The target is magnesium-dependent phosphatase-1 from Dikarya.

Target sequence: MPKLIAFDLDYTLWDLWIDTHVTGPLHRNKNTLNEVRDRHNDVICFYKQVPDILHRIRDAGVTIAAVSRTCAPNLARQALSLLLVPPKRGDADGKVLKAESFFDEMEIYPGSKLKHFKKIHERTGIPYDEMLFFDDEHRNSEVESLGVTFCLVRNGMDLQTFEKGLAEWRSRHPVKVVEDPAGDADD

Starting binder, a 64-residue minibinder: MTEKEKKEVLEEMQLIKLILKQEFYKFLKAKGYSDKIYKALMREFREALNDIWDEFEEKLEELQ

This is the structural model for those sequences.
């Protein structure tokens, strides 16, 4: 496992663009899991398997980051503060947690994601080569210039995409052998 | 430019970008294009706006 796993928000964790499709303010009806609504009663929710992915990363002790270029940063933060993540499957005593409690790091504002990752690196001290990033937009693969592993999300986050990203990170960073000339020879 | 002036311009630029995205969305919604066509058009439009805004923001930082 990398030391940090970062996610884009729009079309990566939820099936919309929050700065385009959503009209604030947001609200949650009582304690409804994985559902908030905007002013027009339109739904914002994580993709079906995202809760299980978030639990799995947190249980592994890995840092979770939200990294978004949205023009609506306040709406994005509000959605994360209101969304309730279902407890782990099979945990009868599991607490329902707010989505924001899973994200150890949040960089949510317009601009190149190079800036987002530089700030996370400065704040956490986590090396770029220990960072895995999921995003639905190929253009954001520019973060690889820092050493971050990029994984394209095609149909929203699911377990298959998550495992693919982990496998890609492992293939680029095999156990951090200090004499990594074998990695160069394999290219 | 002062740092205060650069911040004011950057904030206004982001508001303009938000308005452009929302207006183009309203147009596409009113035309009733299929979800596949709508998503493709919105994605290309948003990408083009991001490229333009990113380039201008770099130029703005170089002023003075």
């Amino acid at each position: 496992m990398p030391k940090l796993i970062a996610f884009d928000l729009d079309y990566t964790l939820w099936d919309l663009w929050i700065d385009t499709h959503v009209t604030g303010p947001l609200h949650r009806n009582k304690n409804t899991l994985n559902e908030v609504r905007d002013r027009h009663n339109d739904v914002i929710c994580f993709y079906k398997q995202v809760p299980d992915i978030l639990h799995r990363i947190r249980d592994a002790g890995v840092t979770i980051a939200a990294v978004s270029r949205t023009c609506a940063p306040n709406l994005a933060r509000q959605a994360l503060s209101l969304l309730l993540v279902p407890p782990k499957r099979g945990d009868a005593d599991g607490k329902v947690l707010k989505a924001e409690s899973f994200f150890d790091e949040m960089e949510i504002y317009p601009g190149s994601k190079l800036k987002h990752f530089k700030k996370i690196h400065e704040r956490t001290g986590i090396p770029y080569d220990e960072m895995l990033f999921f995003d639905d937009e190929h253009r954001n693969s520019e973060v690889e210039s820092l050493g971050v592993t990029f994984c394209l999300v095609r149909n929203g986050m699911d377990l298959q995409t998550f495992e693919k990203g982990l496998a890609e990170w492992r293939s680029r960073h095999p156990v951090k052998v200090v004499e990594d000339p074998a990695g160069d020879a394999d290219d | 430019m002062t740092e205060k002036e650069k911040k004011e311009v950057l904030e206004e630029m982001q508001l303009i970008k938000l308005i452009l995205k929302q207006e183009f969305y309203k147009f596409l919604k009113a035309k009733g294009y299929s979800d596949k066509i709508y998503k493709a058009l919105m994605r290309e439009f948003r990408e083009a706006l991001n490229d333009i805004w990113d380039e201008f923001e770099e130029k703005l930082e170089e002023l003075q």

Every structure and binding effect described here comes from computational prediction, not from measurement.

## Variant 1: E47R

The starting design is our first reference. Its E47, on helix 2, makes a backbone hydrogen bond with the target's R139 and sits near the like-charged target residue E137. If E47R is tested, it should come out level with the reference.

R47 only grazes R139. The repulsion from E137 is gone, but so is the hydrogen bond, and the two effects may cancel. E47 stays.

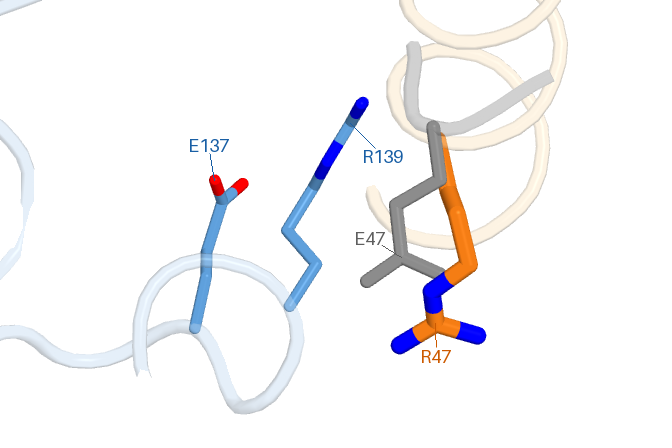
E47R beside target residues E137 and R139, with the old side chain in gray, the new one in orange and the target's residues in blue. Dashes in these pictures mark polar contacts in a single prediction; the text goes by what most predictions agree on, which may be fewer bonds.

## Variant 2: E47D

E47D keeps the charge of the same glutamate, between the target's E137 and R139, but shortens it by a carbon. The predicted annotation for this substitution is affinity-reducing.

The model cannot place D47 reliably, so there are no contacts to explain the loss. Aspartate's shorter reach or its lower helix propensity could be responsible. The reference is unchanged.

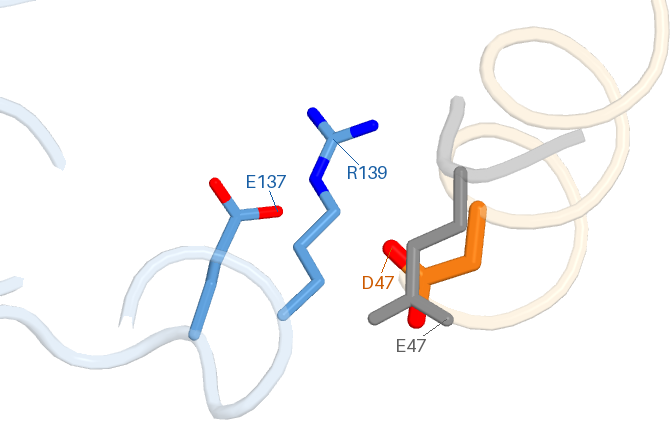
E47D with target residues E137 and R139.

## Variant 3: Y25M

Y25, on binder helix 1, rests against the target's T20 and H21. The Y25M variant, set against the reference, is predicted to be an equivalent binder.

M25 just brushes H21. Elsewhere, the binder's Q22 gains hydrogen bonds to the target's T20 backbone and T23, while binder L18 loses its packing and binder D54 its salt bridge to target R139. These shifts may offset each other, and the ring seems dispensable. Y25 is retained.

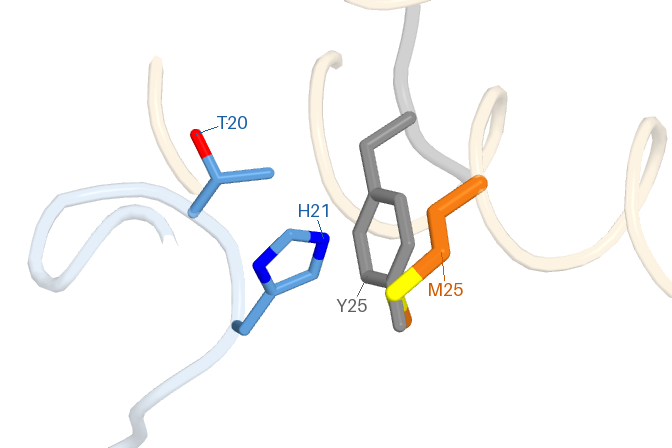
Y25M with target residues T20 and H21.

## Variant 4: N50D

Let's talk about N50D, which puts a negative charge on a helix 2 residue lying against the target's R69. It is predicted to help binding a great deal.

D50 forms a salt bridge with R69 and lies against both that arginine and the target's R139. Aspartate is almost the same shape as asparagine, so the charge is the likely source of the gain. It apparently outweighs having D50 near the target's E137 and binder D54 near the target's E142. This variant becomes the reference.

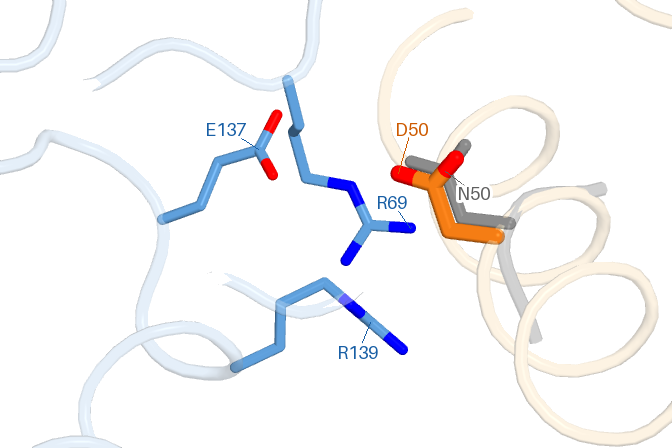
N50D with target residues R69, E137 and R139.

## Variant 5: E47M

With D50 in place, the binder's E47 makes only glancing contact with the target's R139. Introduced here, E47M gives a predicted affinity that is conserved.

M47 lies along R139, as a flexible nonpolar chain can along an arginine's stem. Binder D50 is no longer close to target E137, but binder D51 loses its salt bridge to R139. That looks like an even trade, and M47 is not adopted.

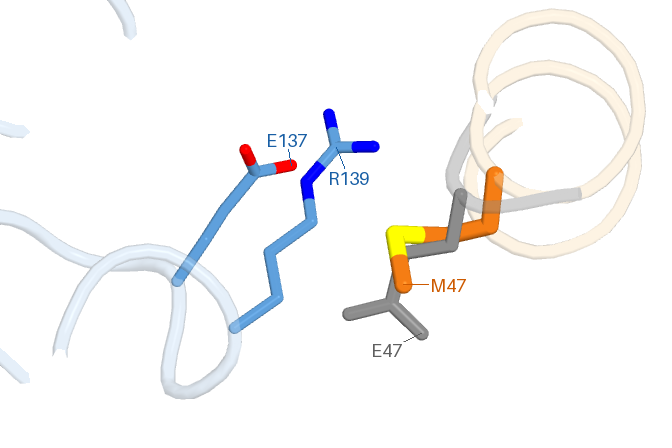
E47M with target residues E137 and R139.

## Variant 6: R46I

R46, on binder helix 2, leans on the target's W17, forms a salt bridge with its D19 and hydrogen-bonds to its T20. The predicted binding outcome for R46I, with the reference as the point of comparison, is a wash.

I46 keeps only the W17 contact, while binder D54 picks up packing and a backbone hydrogen bond at target S112. Perhaps covering the tryptophan matters more than the polar links, which compete with water. R46 remains.

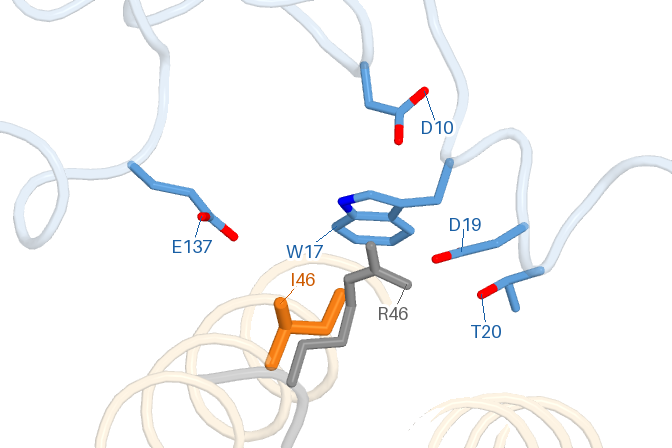
R46I with target residues D10, W17, D19, T20 and E137.

## Variant 7: D50Q

The binder's D50 sits against the target's R69 and R139, with a salt bridge to R69. If D50Q is tested, it should come out far behind the reference.

Q50 still touches both arginines, but offers R69 only a hydrogen bond. A salt bridge gained between binder E47 and R139 does not make up for it. Both neutral amides, asparagine and glutamine, fare much worse than aspartate, which points to charge as the deciding feature. D50 is kept.

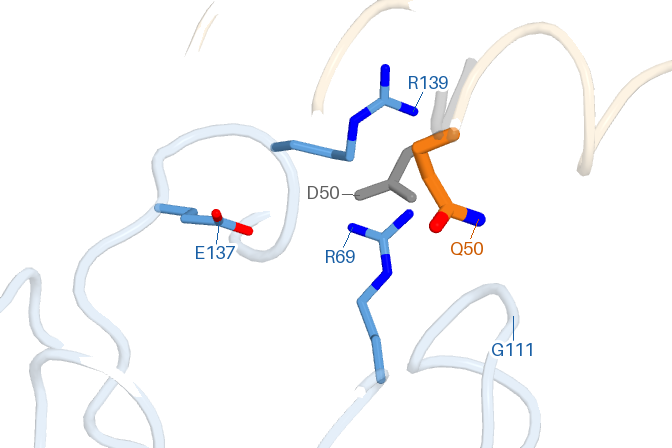
D50Q with target residues R69, G111, E137 and R139.

## Variant 8: L18Q

L18, on binder helix 1, contacts the target's D19 and C71. The predicted annotation for L18Q is affinity-neutral.

Q18 touches the same residues. Since a polar chain does as well as leucine, this is probably a partly exposed spot and not a tight hydrophobic pocket. Leucine stays in the reference.

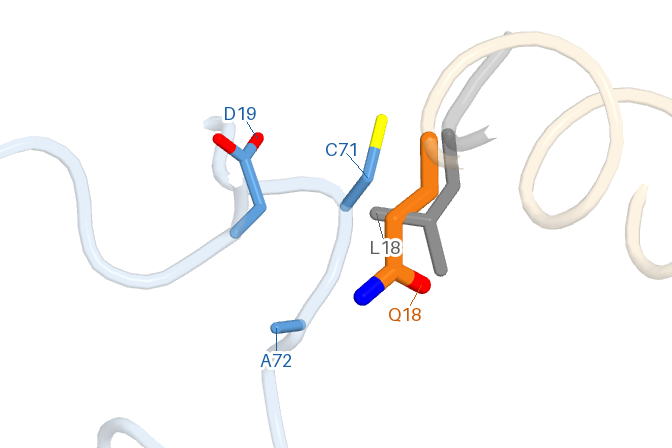
L18Q with target residues D19, C71 and A72.

## Variant 9: L18K

L18K replaces the same leucine, next to the target's D19 and C71, with a positive side chain. Set against the reference, this variant is expected to bind equally well.

K18 preserves both contacts but forms no salt bridge with D19. Its carbon chain probably just stands in for leucine, a reminder that nearby opposite charges do not always pair. It is not carried forward.

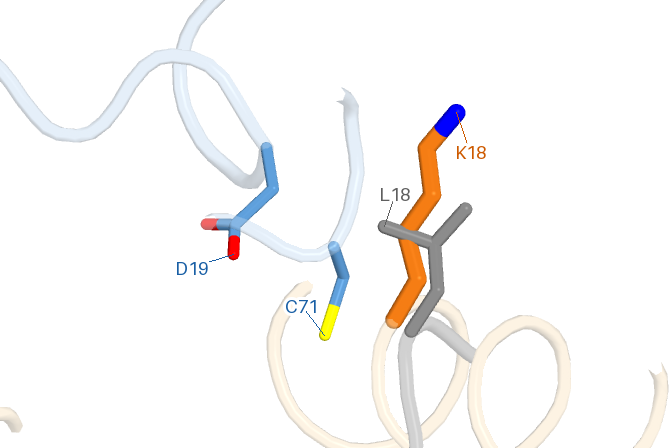
L18K with target residues D19 and C71.

## Variant 10: Q14M

Next is Q14M, at a helix 1 position where the binder's glutamine touches the target's P110. It is predicted to help binding.

M14 keeps P110 and also reaches the target's C71 and P73. Prolines and cysteine make a largely nonpolar surface, which plausibly suits methionine better than an amide. The wider interface shifts too: binder W53 meets P110 and binder E57 forms a salt bridge with target K115, although binder L18 leaves C71. The new reference carries M14 and D50.

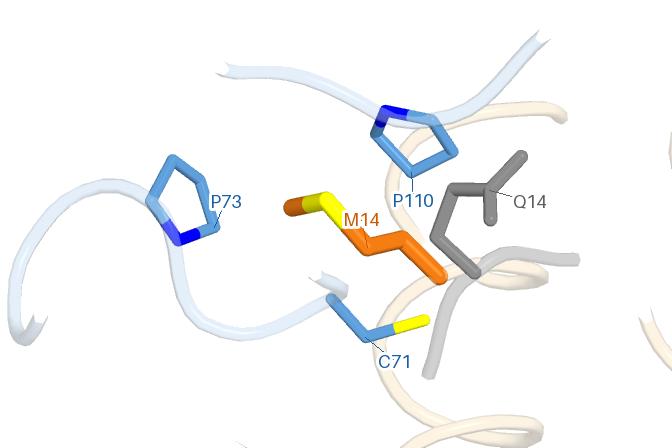
Q14M with target residues C71, P73 and P110.

## Variant 11: E47Q

The binder's E47 is still only in light contact with the target's R139. Introducing E47Q gives an affinity that is predicted to be conserved.

Q47 hydrogen-bonds with R139, including through the backbone, for no net benefit. Glutamate, arginine, methionine and glutamine have all been comparable here, suggesting that a longer, helix-friendly side chain matters more than charge. E47 stays.

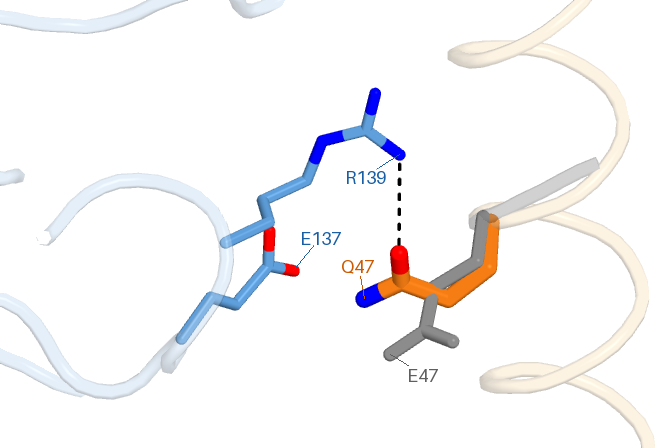
E47Q with target residues E137 and R139.

## Variant 12: M42Q

M42, on binder helix 2, lies against the target's W17. Compared with the reference, the computed outcome for M42Q is a wash.

Q42 holds the W17 contact, and binder D50 settles against target R139. Glutamine is about as long as methionine, which may be all this contact requires. The reference keeps M42.

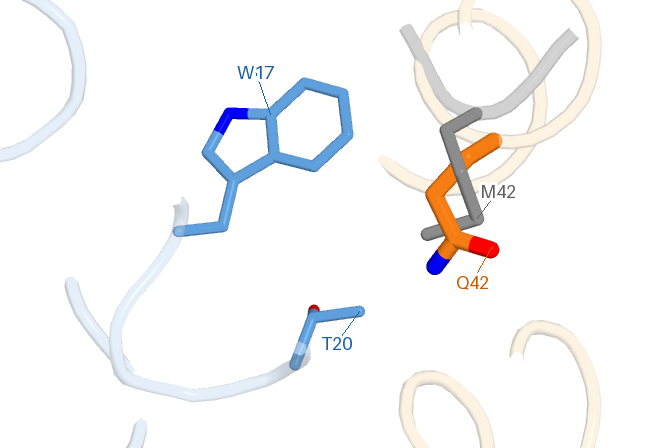
M42Q with target residues W17 and T20.

## Variant 13: K17Q

K17, on binder helix 1, rests against the target's C71. If K17Q is tested, it should come out ahead of the reference.

Q17 hardly reaches C71, and binder D50 gains contact with target R139. That contact also appeared with M42Q without helping, so the contacts do not really explain the result. One possibility is that removing a positive charge suits the region around target R69, which K17 approached in an earlier reference. Q17 joins M14 and D50 in the new reference.

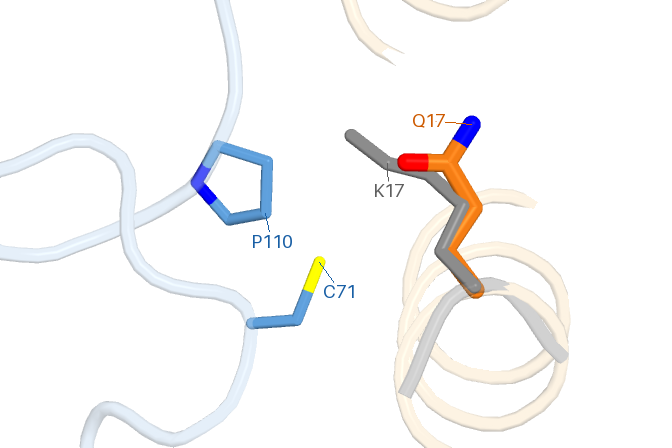
K17Q with target residues C71 and P110.

## Variant 14: M14F

The binder's M14 spans the target's C71, P73 and P110. The predicted annotation for M14F is affinity-reducing.

F14 touches the same residues, so the contacts alone do not account for the drop. With methionine beating both glutamine and phenylalanine, I would infer that the patch favors a nonpolar chain that can bend to fit it. M14 is retained.

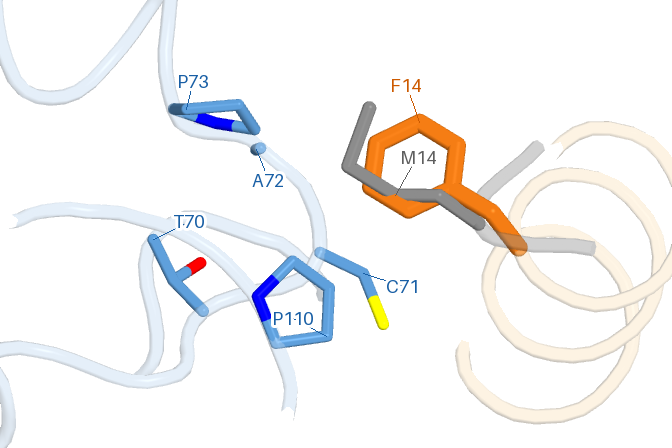
M14F with target residues T70, C71, A72, P73 and P110.

## Variant 15: L18Q

In the current reference, the binder's L18 touches only the target's D19. The L18Q variant is predicted to be an equivalent binder in this background.

Q18 contacts D19 and regains C71, while binder Q22 meets target T20. The added contact brings no clear benefit, again suggesting a permissive position. L18 stays.

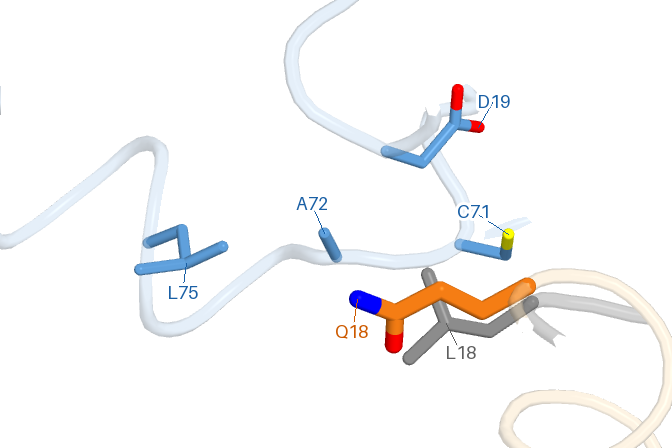
L18Q with target residues D19, C71, A72 and L75.

## Variant 16: Y38E

Consider Y38E, which removes a helix 2 tyrosine that hydrogen-bonds to the target's H21. It is not expected to change binding appreciably.

E38 has no consistent partner on the target. However, binder K39 now lies against target Y11 and W17, and binder M42 against target T20. Either these compensate or the hydrogen bond was contributing little. Y38 is kept.

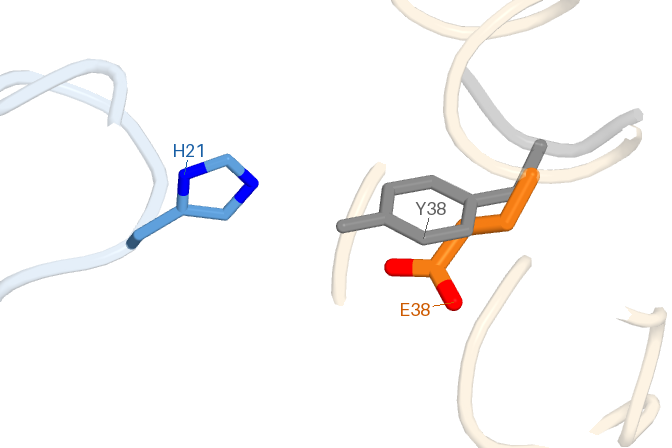
Y38E with target residue H21.

## Variant 17: R46I

The binder's R46 still covers the target's W17, with a salt bridge to D19 and a hydrogen bond to T20. Introduced into the current reference, R46I gives a modelled affinity that is conserved.

I46 again keeps just W17. Binder Q22 and M42 now touch target T20, and Q22 hydrogen-bonds to the backbone of target V22. A tie in both backgrounds suggests that the arginine's polar contacts are replaceable. R46 remains.

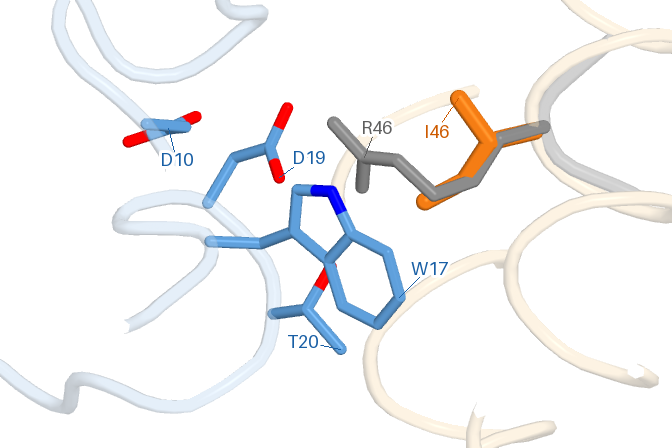
R46I with target residues D10, W17, D19 and T20.

## What this target favors

The best design overall carries Q14M, K17Q and N50D. It is predicted to bind far better than the starting design, with a confidently modelled interface.

Final sequence: MTEKEKKEVLEEMMLIQLILKQEFYKFLKAKGYSDKIYKALMREFREALDDIWDEFEEKLEELQ

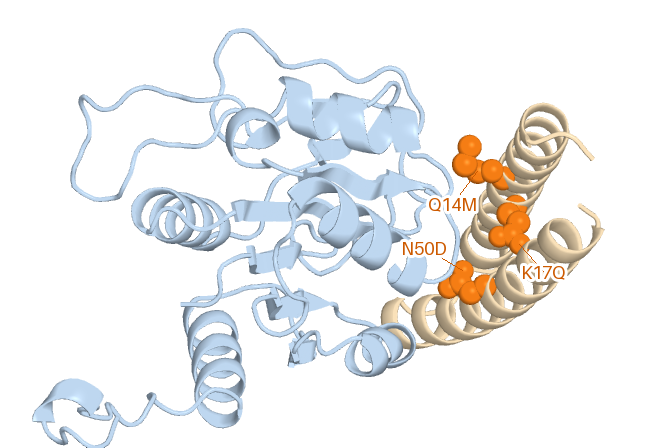
The whole final complex, with the target in pale blue, the binder in pale orange and the side chains that differ from the start as orange spheres.

Above all, the predictions favor aspartate at binder position 50, against the target's R69 and R139. They also favor flexible, nonpolar methionine at binder position 14, over the target's C71, P73 and P110, and neutral glutamine over lysine at binder position 17.

Around these, binder D51 and D54 pair with the target's arginines, K21 with target D19, R43 with target D136 and E57 with target K115, while W53 rests on target P110. None of these binder residues was substituted, so their individual importance is unknown.

Binder positions 18, 25, 38, 42 and 46 accept the single substitutions tried, though every variant at 42 and 46 kept contact with the target's W17. Position 47 accepts longer side chains of any charge. The predictions argue against a neutral amide at 50, glutamine or phenylalanine at 14, lysine at 17 and aspartate at 47.